The target is a DUF7513 domain-containing protein, possibly just one domain of it. The site is a patch of mostly β-strand surface, and the binder is a 126-residue nanobody. Every structure and binding outcome here is computed, with nothing measured.

Target sequence: MSRFDKFFAGFSFRESTPDYEPGDVIEVMVTGTEGGDAVARIGDSMLRIEDAPADAVNTRVLVVVETWDEAGHRGTGTYRETVGKSAF

Starting nanobody: EVQLVESGGGLVQPGGSLRLSCAASGRTLSTRSNAWYRQAPGKGRELVAGITGSGSTYYADSVKGRFTISRDNAKNTLYLQMNSLRPEDTAVYYCAASDYNIPGGLLPYPVLYDYWGQGTLVTVSS

In silico complex, binder last:
Amino acid sequence: MSRFDKFFAGFSFRESTPDYEPGDVIEVMVTGTEGGDAVARIGDSMLRIEDAPADAVNTRVLVVVETWDEAGHRGTGTYRETVGKSAF
Amino acid sequence: EVQLVESGGGLVQPGGSLRLSCAASGRTLSTRSNAWYRQAPGKGRELVAGITGSGSTYYADSVKGRFTISRDNAKNTLYLQMNSLRPEDTAVYYCAASDYNIPGGLLPYPVLYDYWGQGTLVTVSS
């Protein structure tokens, strides 16, 4: 496990399993689409984003979390705004 | 119906102080994110200060150290204490509230706020 607060020691078992709540606003990079919806990867989890623009892939977007299943490593959210491009 | 009503604006000399108030009805401010925005003539609205549901506060660089945002949960009222005012602070100041938990780094995005007041004019002039 981690011996340094937010770090990792040797191998990283990511505590990057996010635990969001409905109503949280997050900024994510859209990495692809699934079934017509944009999707983003956040740590070990996947977020399906409803109502994103058709050209959202490779953009950074603001999303309101609608549901989050920490144990299932999946969630859903609704697009609010595009704030950047993949220039990162 | 959610209403946000700002008050406390006016004419003040450079170096002076004002305290803006925003009384909310129809929604409890303390559970979500709130902010003060301002808009100078011919410019877009910009974040001045924000406060999250957890009580964390954020300030635009141009006002940091001079302005203080606070919230009185018992009165359901948001405040902005403005000290050491400058002519560049002249603007219409707007209270904004969101249905959502907006983290500090995202407070500058006006699209995330669902409710806006009508604004109160602050003029800083000799």

Numbering runs sequentially along each chain, not by an antibody scheme. The target offers hydrophobic V25, I26, L62, V64 and V83, alongside P22, G23 and the charged D24, E27, R80 and E81. The starting nanobody meets it through CDR3: N101 pairs with the target backbone, Y100, P103, L106, Y109, V111 and L112 supply packing, and D114 forms a salt bridge to target R80. All replacements are in the nanobody, and each trial starts from the best design so far, called the parent.

Trial 1 is N101Y+V111K, and predicted binding holds. Tyrosine trades asparagine's hydrogen bond to target D24 for packing against G23 and D24, while the backbone bonds to target G23 and V25 persist. K111, like valine, makes a backbone hydrogen bond to target R80 and rests against E81. Reliance on the backbone may explain the tolerance. The parent stays.

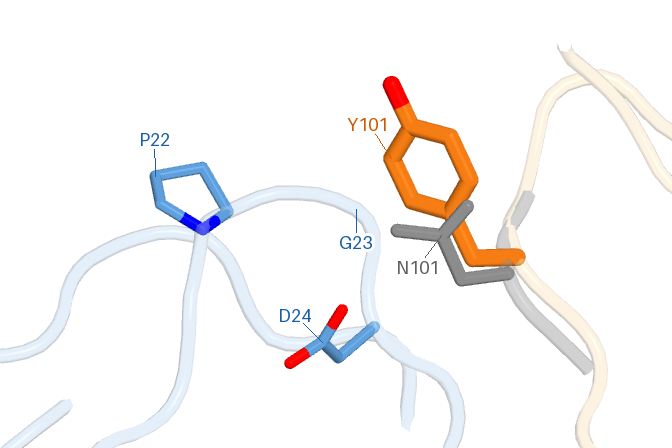
N101Y near target P22, G23 and D24, with the old side chain gray, the new one orange and target residues blue. In every panel, a dashed line is a polar contact in that particular model; a bond that most other predictions lack is treated as absent in the text.

In trial 2, I102E+Y109R likely disfavors complex formation. In the parent, I102 grazes target V25 and Y109 covers target L62 and V83. The variant cannot be placed reliably, so a penalty for putting charges beside hydrophobic surface is only an inference. Neither replacement is kept.

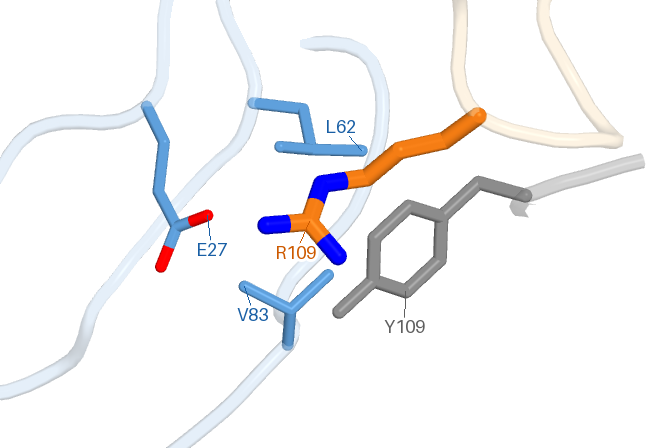
Y109R, overlaid on the parent's pose, with target E27, L62 and V83.

Should trial 3's G53R+G105N be adopted, the target is expected to be held more tightly. Neither position, in CDR2 and CDR3 respectively, touches the target consistently before or after, so contacts don't explain the gain. This becomes the parent.

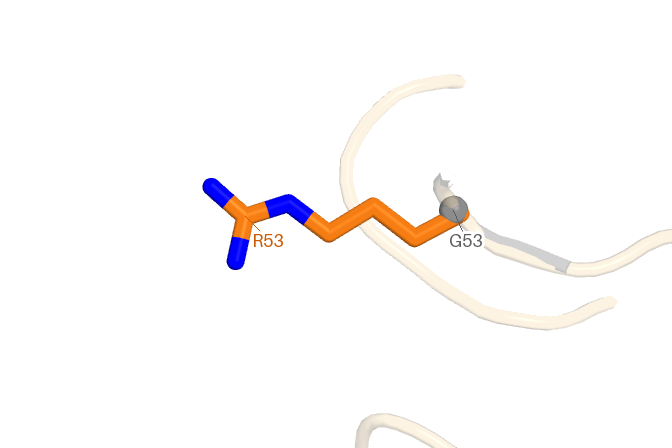
G53R, with no target residue near enough to draw.

Trial 4, T31L+R32K, improves predicted affinity over the parent. Both CDR1 positions remain without lasting target contact, and Y100 stops packing against target R80. Nothing there accounts for the improvement, but both replacements carry forward.

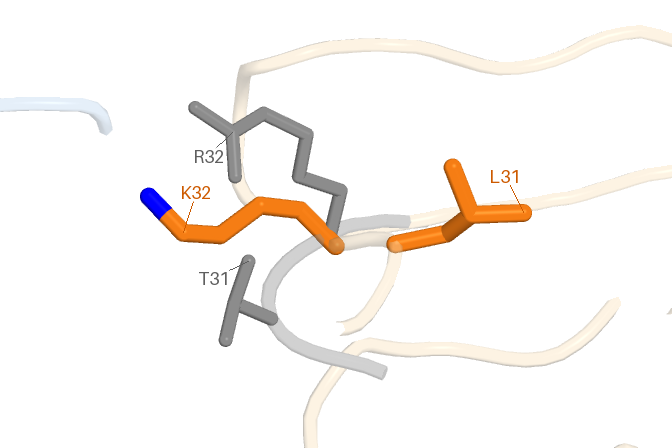
T31L+R32K, with the old binder overlaid on the new pose and no target residue in drawing range.

In trial 5, the N101V+V111Q variant's affinity is estimated to be far lower than the parent's. The original residues hydrogen-bond to target G23, D24, V25 and R80, whereas the variant has no dependable binding geometry. Since tyrosine is tolerated at 101, β-branched valine may suit the local backbone poorly, though V111Q could also contribute. The pair is dropped.

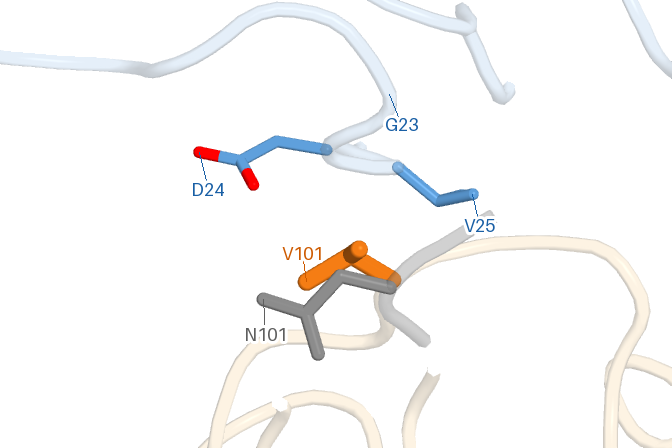
N101V beside target G23, D24 and V25.

Trial 6 brings D99I+P108R, and modelled binding improves. Old and new residues alike make no sustained target contact. An effect on CDR3 shape, or a more positive charge near a site with several acidic residues, is possible but speculative. Both join the parent.

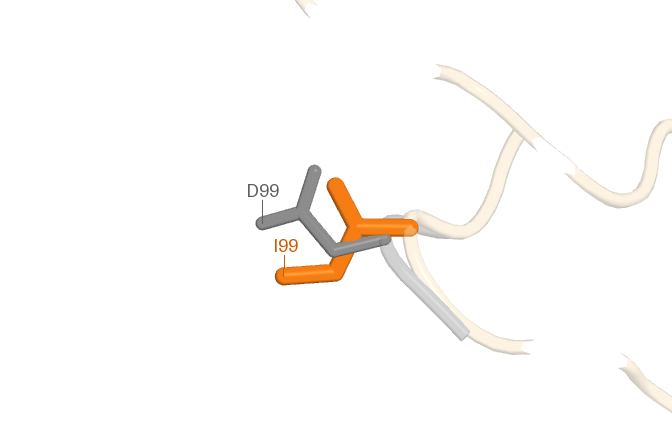
D99I, with no target residue close enough to show.

L31T+I102V, trial 7, likely makes the complex less favorable. Restoring threonine at 31 creates no steady contact, and V102 brushes target V25 just as isoleucine does. The contacts leave the loss unexplained, and the parent stands.

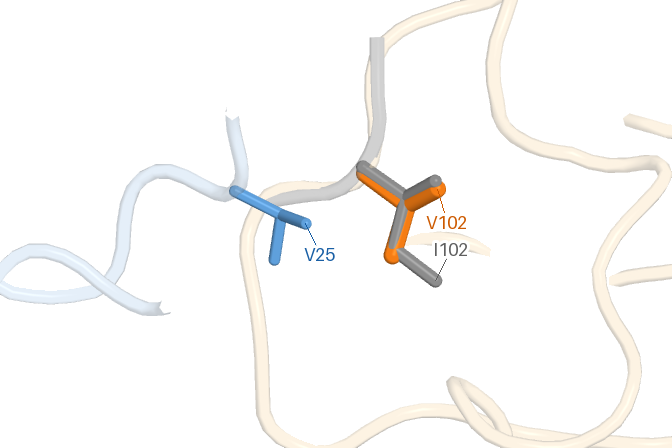
I102V next to target V25.

With trial 8's N101V+L106R, the target is predicted to be held far more weakly. The parent's L106 lies across target V25, I26, E27 and L62, while the variant has no trustworthy placement. Arginine plausibly suits that largely hydrophobic spot badly, but N101V also appears in trial 5's large loss, so the blame can't be assigned. Both are discarded.

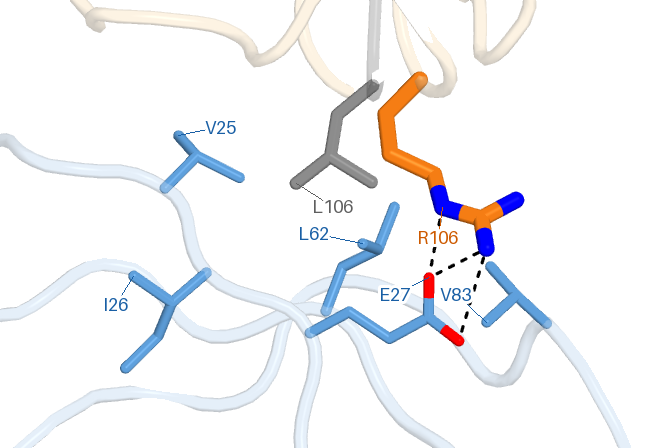
L106R among target V25, I26, E27, L62 and V83.

For trial 9, N101F+I102P, computed affinity is greatly diminished. F101 packs against target G23 and D24 and keeps the backbone bond to G23, but loses the hydrogen bonds to D24 and V25. P102 now leans on target V25, and P103 no longer does. Because the similar tyrosine preserves backbone pairing in trial 1, proline distorting the loop is a reasonable suspicion. The parent is unchanged.

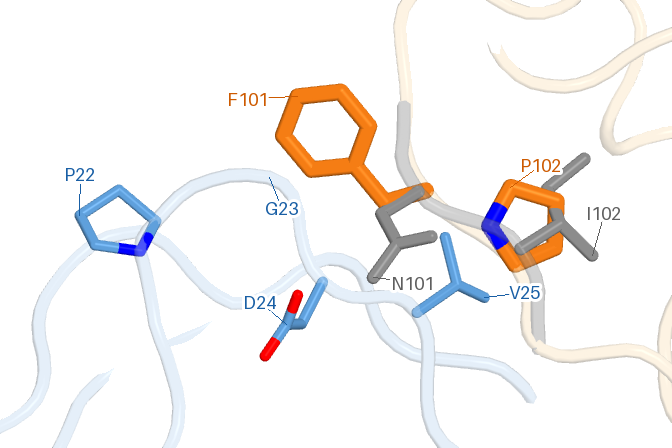
N101F+I102P with target P22, G23, D24 and V25.

The affinity of trial 10's P103L+Y109M variant is estimated to be well below the parent's. Residue 103 shifts from target V25 to D24, a poorer chemical partner for leucine, and Y100 exchanges target G23 for R80. M109 still reaches target L62 and V83, though without a broad aromatic ring. Either the lost rigidity or the lost ring could matter, and neither replacement survives.

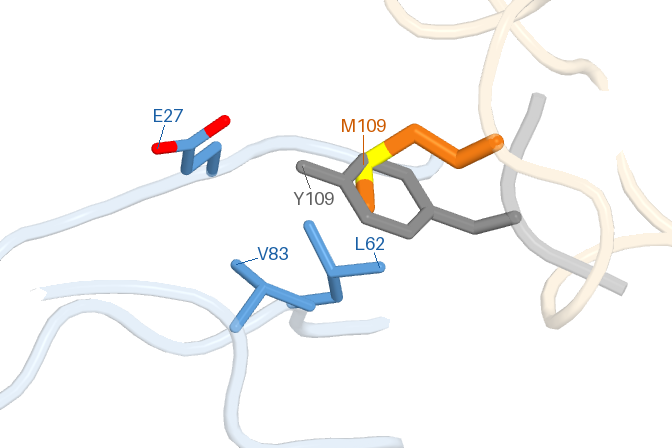
Y109M near target E27, L62 and V83.

Trial 11 tests L106V+Y109M, and predicted binding worsens sharply. Both original side chains cover target L62 and its neighbors, and the variant yields no reliable complex. A shorter valine and a flexible methionine may cover that patch inadequately. The parent remains.

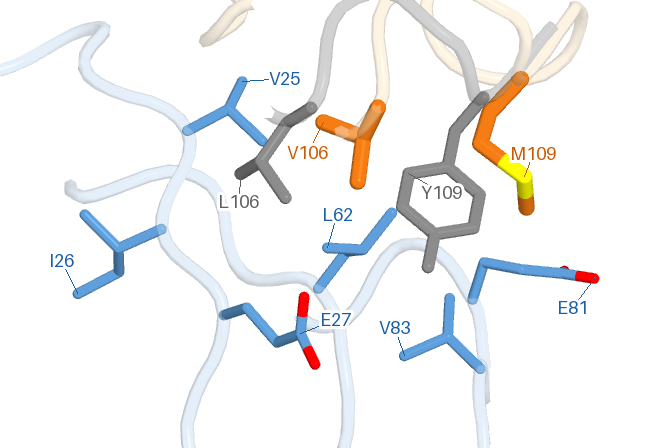
L106V+Y109M with target V25, I26, E27, L62, E81 and V83.

In trial 12, T28N+D114N likely favors complex formation. D114, initially salt-bridged to target R80, only skims it in this parent, and N114 has no steady contact. Target R80 gains a hydrogen bond with Y100 and loses the one to V111's backbone. That rearrangement may help, although T28N, off the interface in CDR1, cannot be ruled out. Both carry forward.

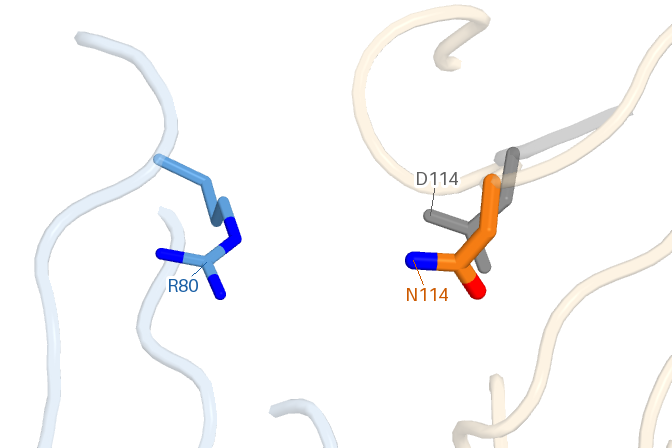
D114N and target R80.

Should trial 13's Y109R+V111R be adopted, the modelled grip on the target is much weaker. R109 still contacts target L62 and V83 and adds a salt bridge to E81. However, residue 111 nearly lets go of target E81, Y100 leaves target G23, and L106 leaves target V25 and I26. The new ion pair apparently cannot repay the lost packing, so the parent is retained.

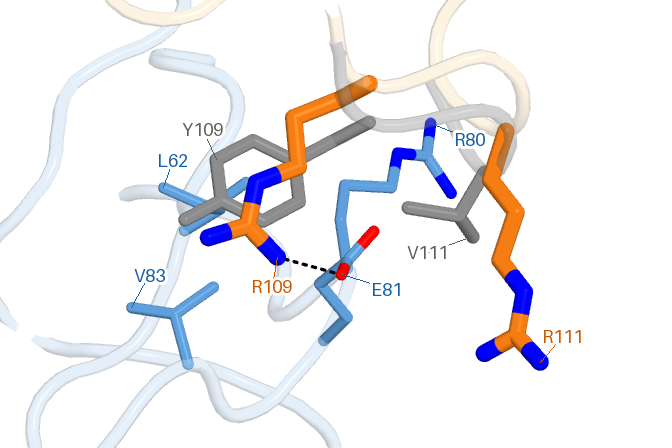
Y109R+V111R beside target L62, R80, E81 and V83.

Trial 14, S54G+G104A, roughly retains the parent's predicted affinity. These small changes in CDR2 and CDR3 involve no persistent target contact before or after, which fits the result. They are not taken up.

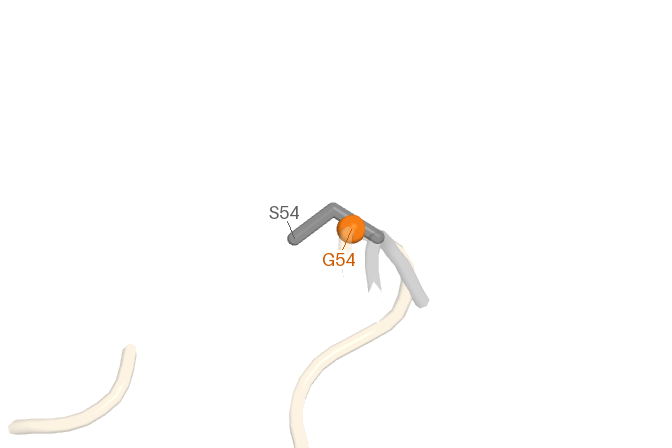
S54G, with no target residue within drawing distance.

In trial 15, the N28P+K32G variant's affinity is estimated to be lower than the parent's. Glycine removes K32's slight touch on target P22, while R53 gains a salt bridge to target D24. Proline and glycine both alter backbone preferences, so a change in CDR1 shape may outweigh that bridge. Neither is kept.

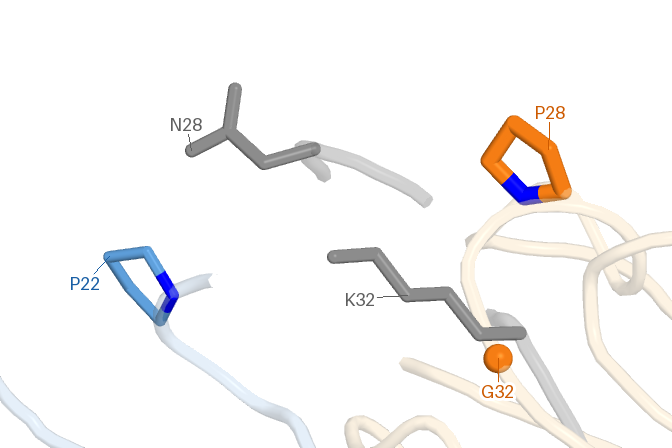
N28P+K32G with target P22.

Trial 16 is L106I+V111R, and computed binding worsens greatly. I106 keeps target V25 and L62 but loses I26 and E27, suggesting that where the side chain branches matters. R111 packs against target E81 and recovers the backbone bond to R80, yet it also features in trial 13's large loss and may share responsibility. The parent stays.

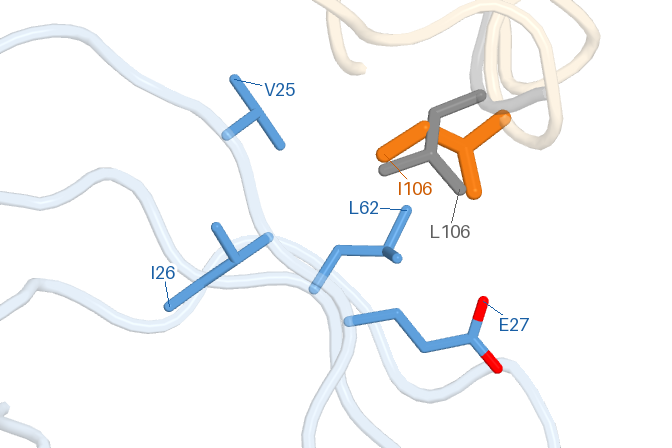
L106I among target V25, I26, E27 and L62.

Y100D+L112I, trial 17, likely disfavors complex formation strongly. D100 keeps target V25 and V64 and turns the hydrogen bond with R80 into a salt bridge, but loses G23. I112 keeps target V25 and L62 but loses R80. Reduced packing and a carboxylate against valines are both plausible costs, and the pair is set aside.

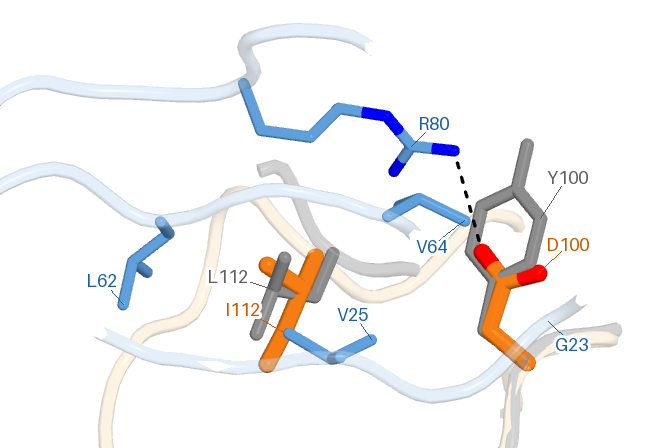
Y100D+L112I with target G23, V25, L62, V64 and R80.

The best design is the one from trial 12, carrying T28N+T31L+R32K+G53R+D99I+G105N+P108R+D114N. It has a confidently modelled interface and is predicted to bind far better than the start.

Final nanobody: EVQLVESGGGLVQPGGSLRLSCAASGRNLSLKSNAWYRQAPGKGRELVAGITRSGSTYYADSVKGRFTISRDNAKNTLYLQMNSLRPEDTAVYYCAASIYNIPGNLLRYPVLYNYWGQGTLVTVSS

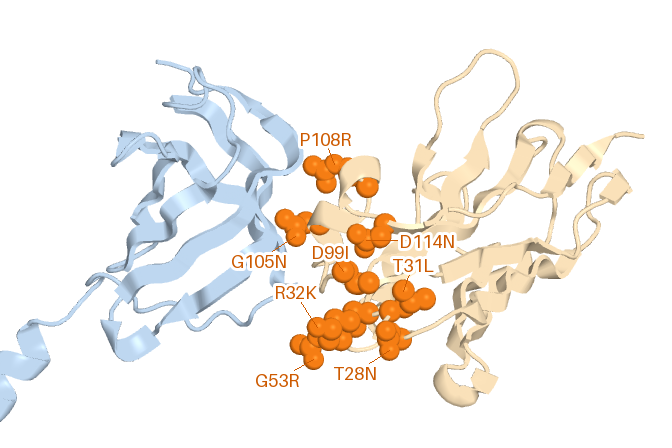
The final complex, with the target pale blue, the binder pale orange and side chains that differ from the start as orange spheres.

Against this target, the predictions favor a CDR3 that pairs with the target backbone and covers the neighboring hydrophobic surface. N101 supplies the pairing at target G23 and V25, plus a hydrogen bond to D24, and tyrosine appears tolerable there. The favored packing uses tyrosine at 100 against target G23, V25 and V64 with a hydrogen bond to R80, proline at 103 on target V25, leucines at 106 and 112 spanning target V25 and L62, and tyrosine at 109 over target L62 and V83. Position 111, beside target E81, takes valine or apparently lysine.

The predicted gains all come from paired replacements outside that core, at positions with little or no direct contact. Within and beside it, with the caveat that no replacement is tested alone, the predictions argue against valine at 101, proline at 102, leucine at 103, β-branching at 106 or 112, losing the ring at 100 or 109, and arginine at 106, 109 or 111. They favor preserving the packing over trading it for a salt bridge.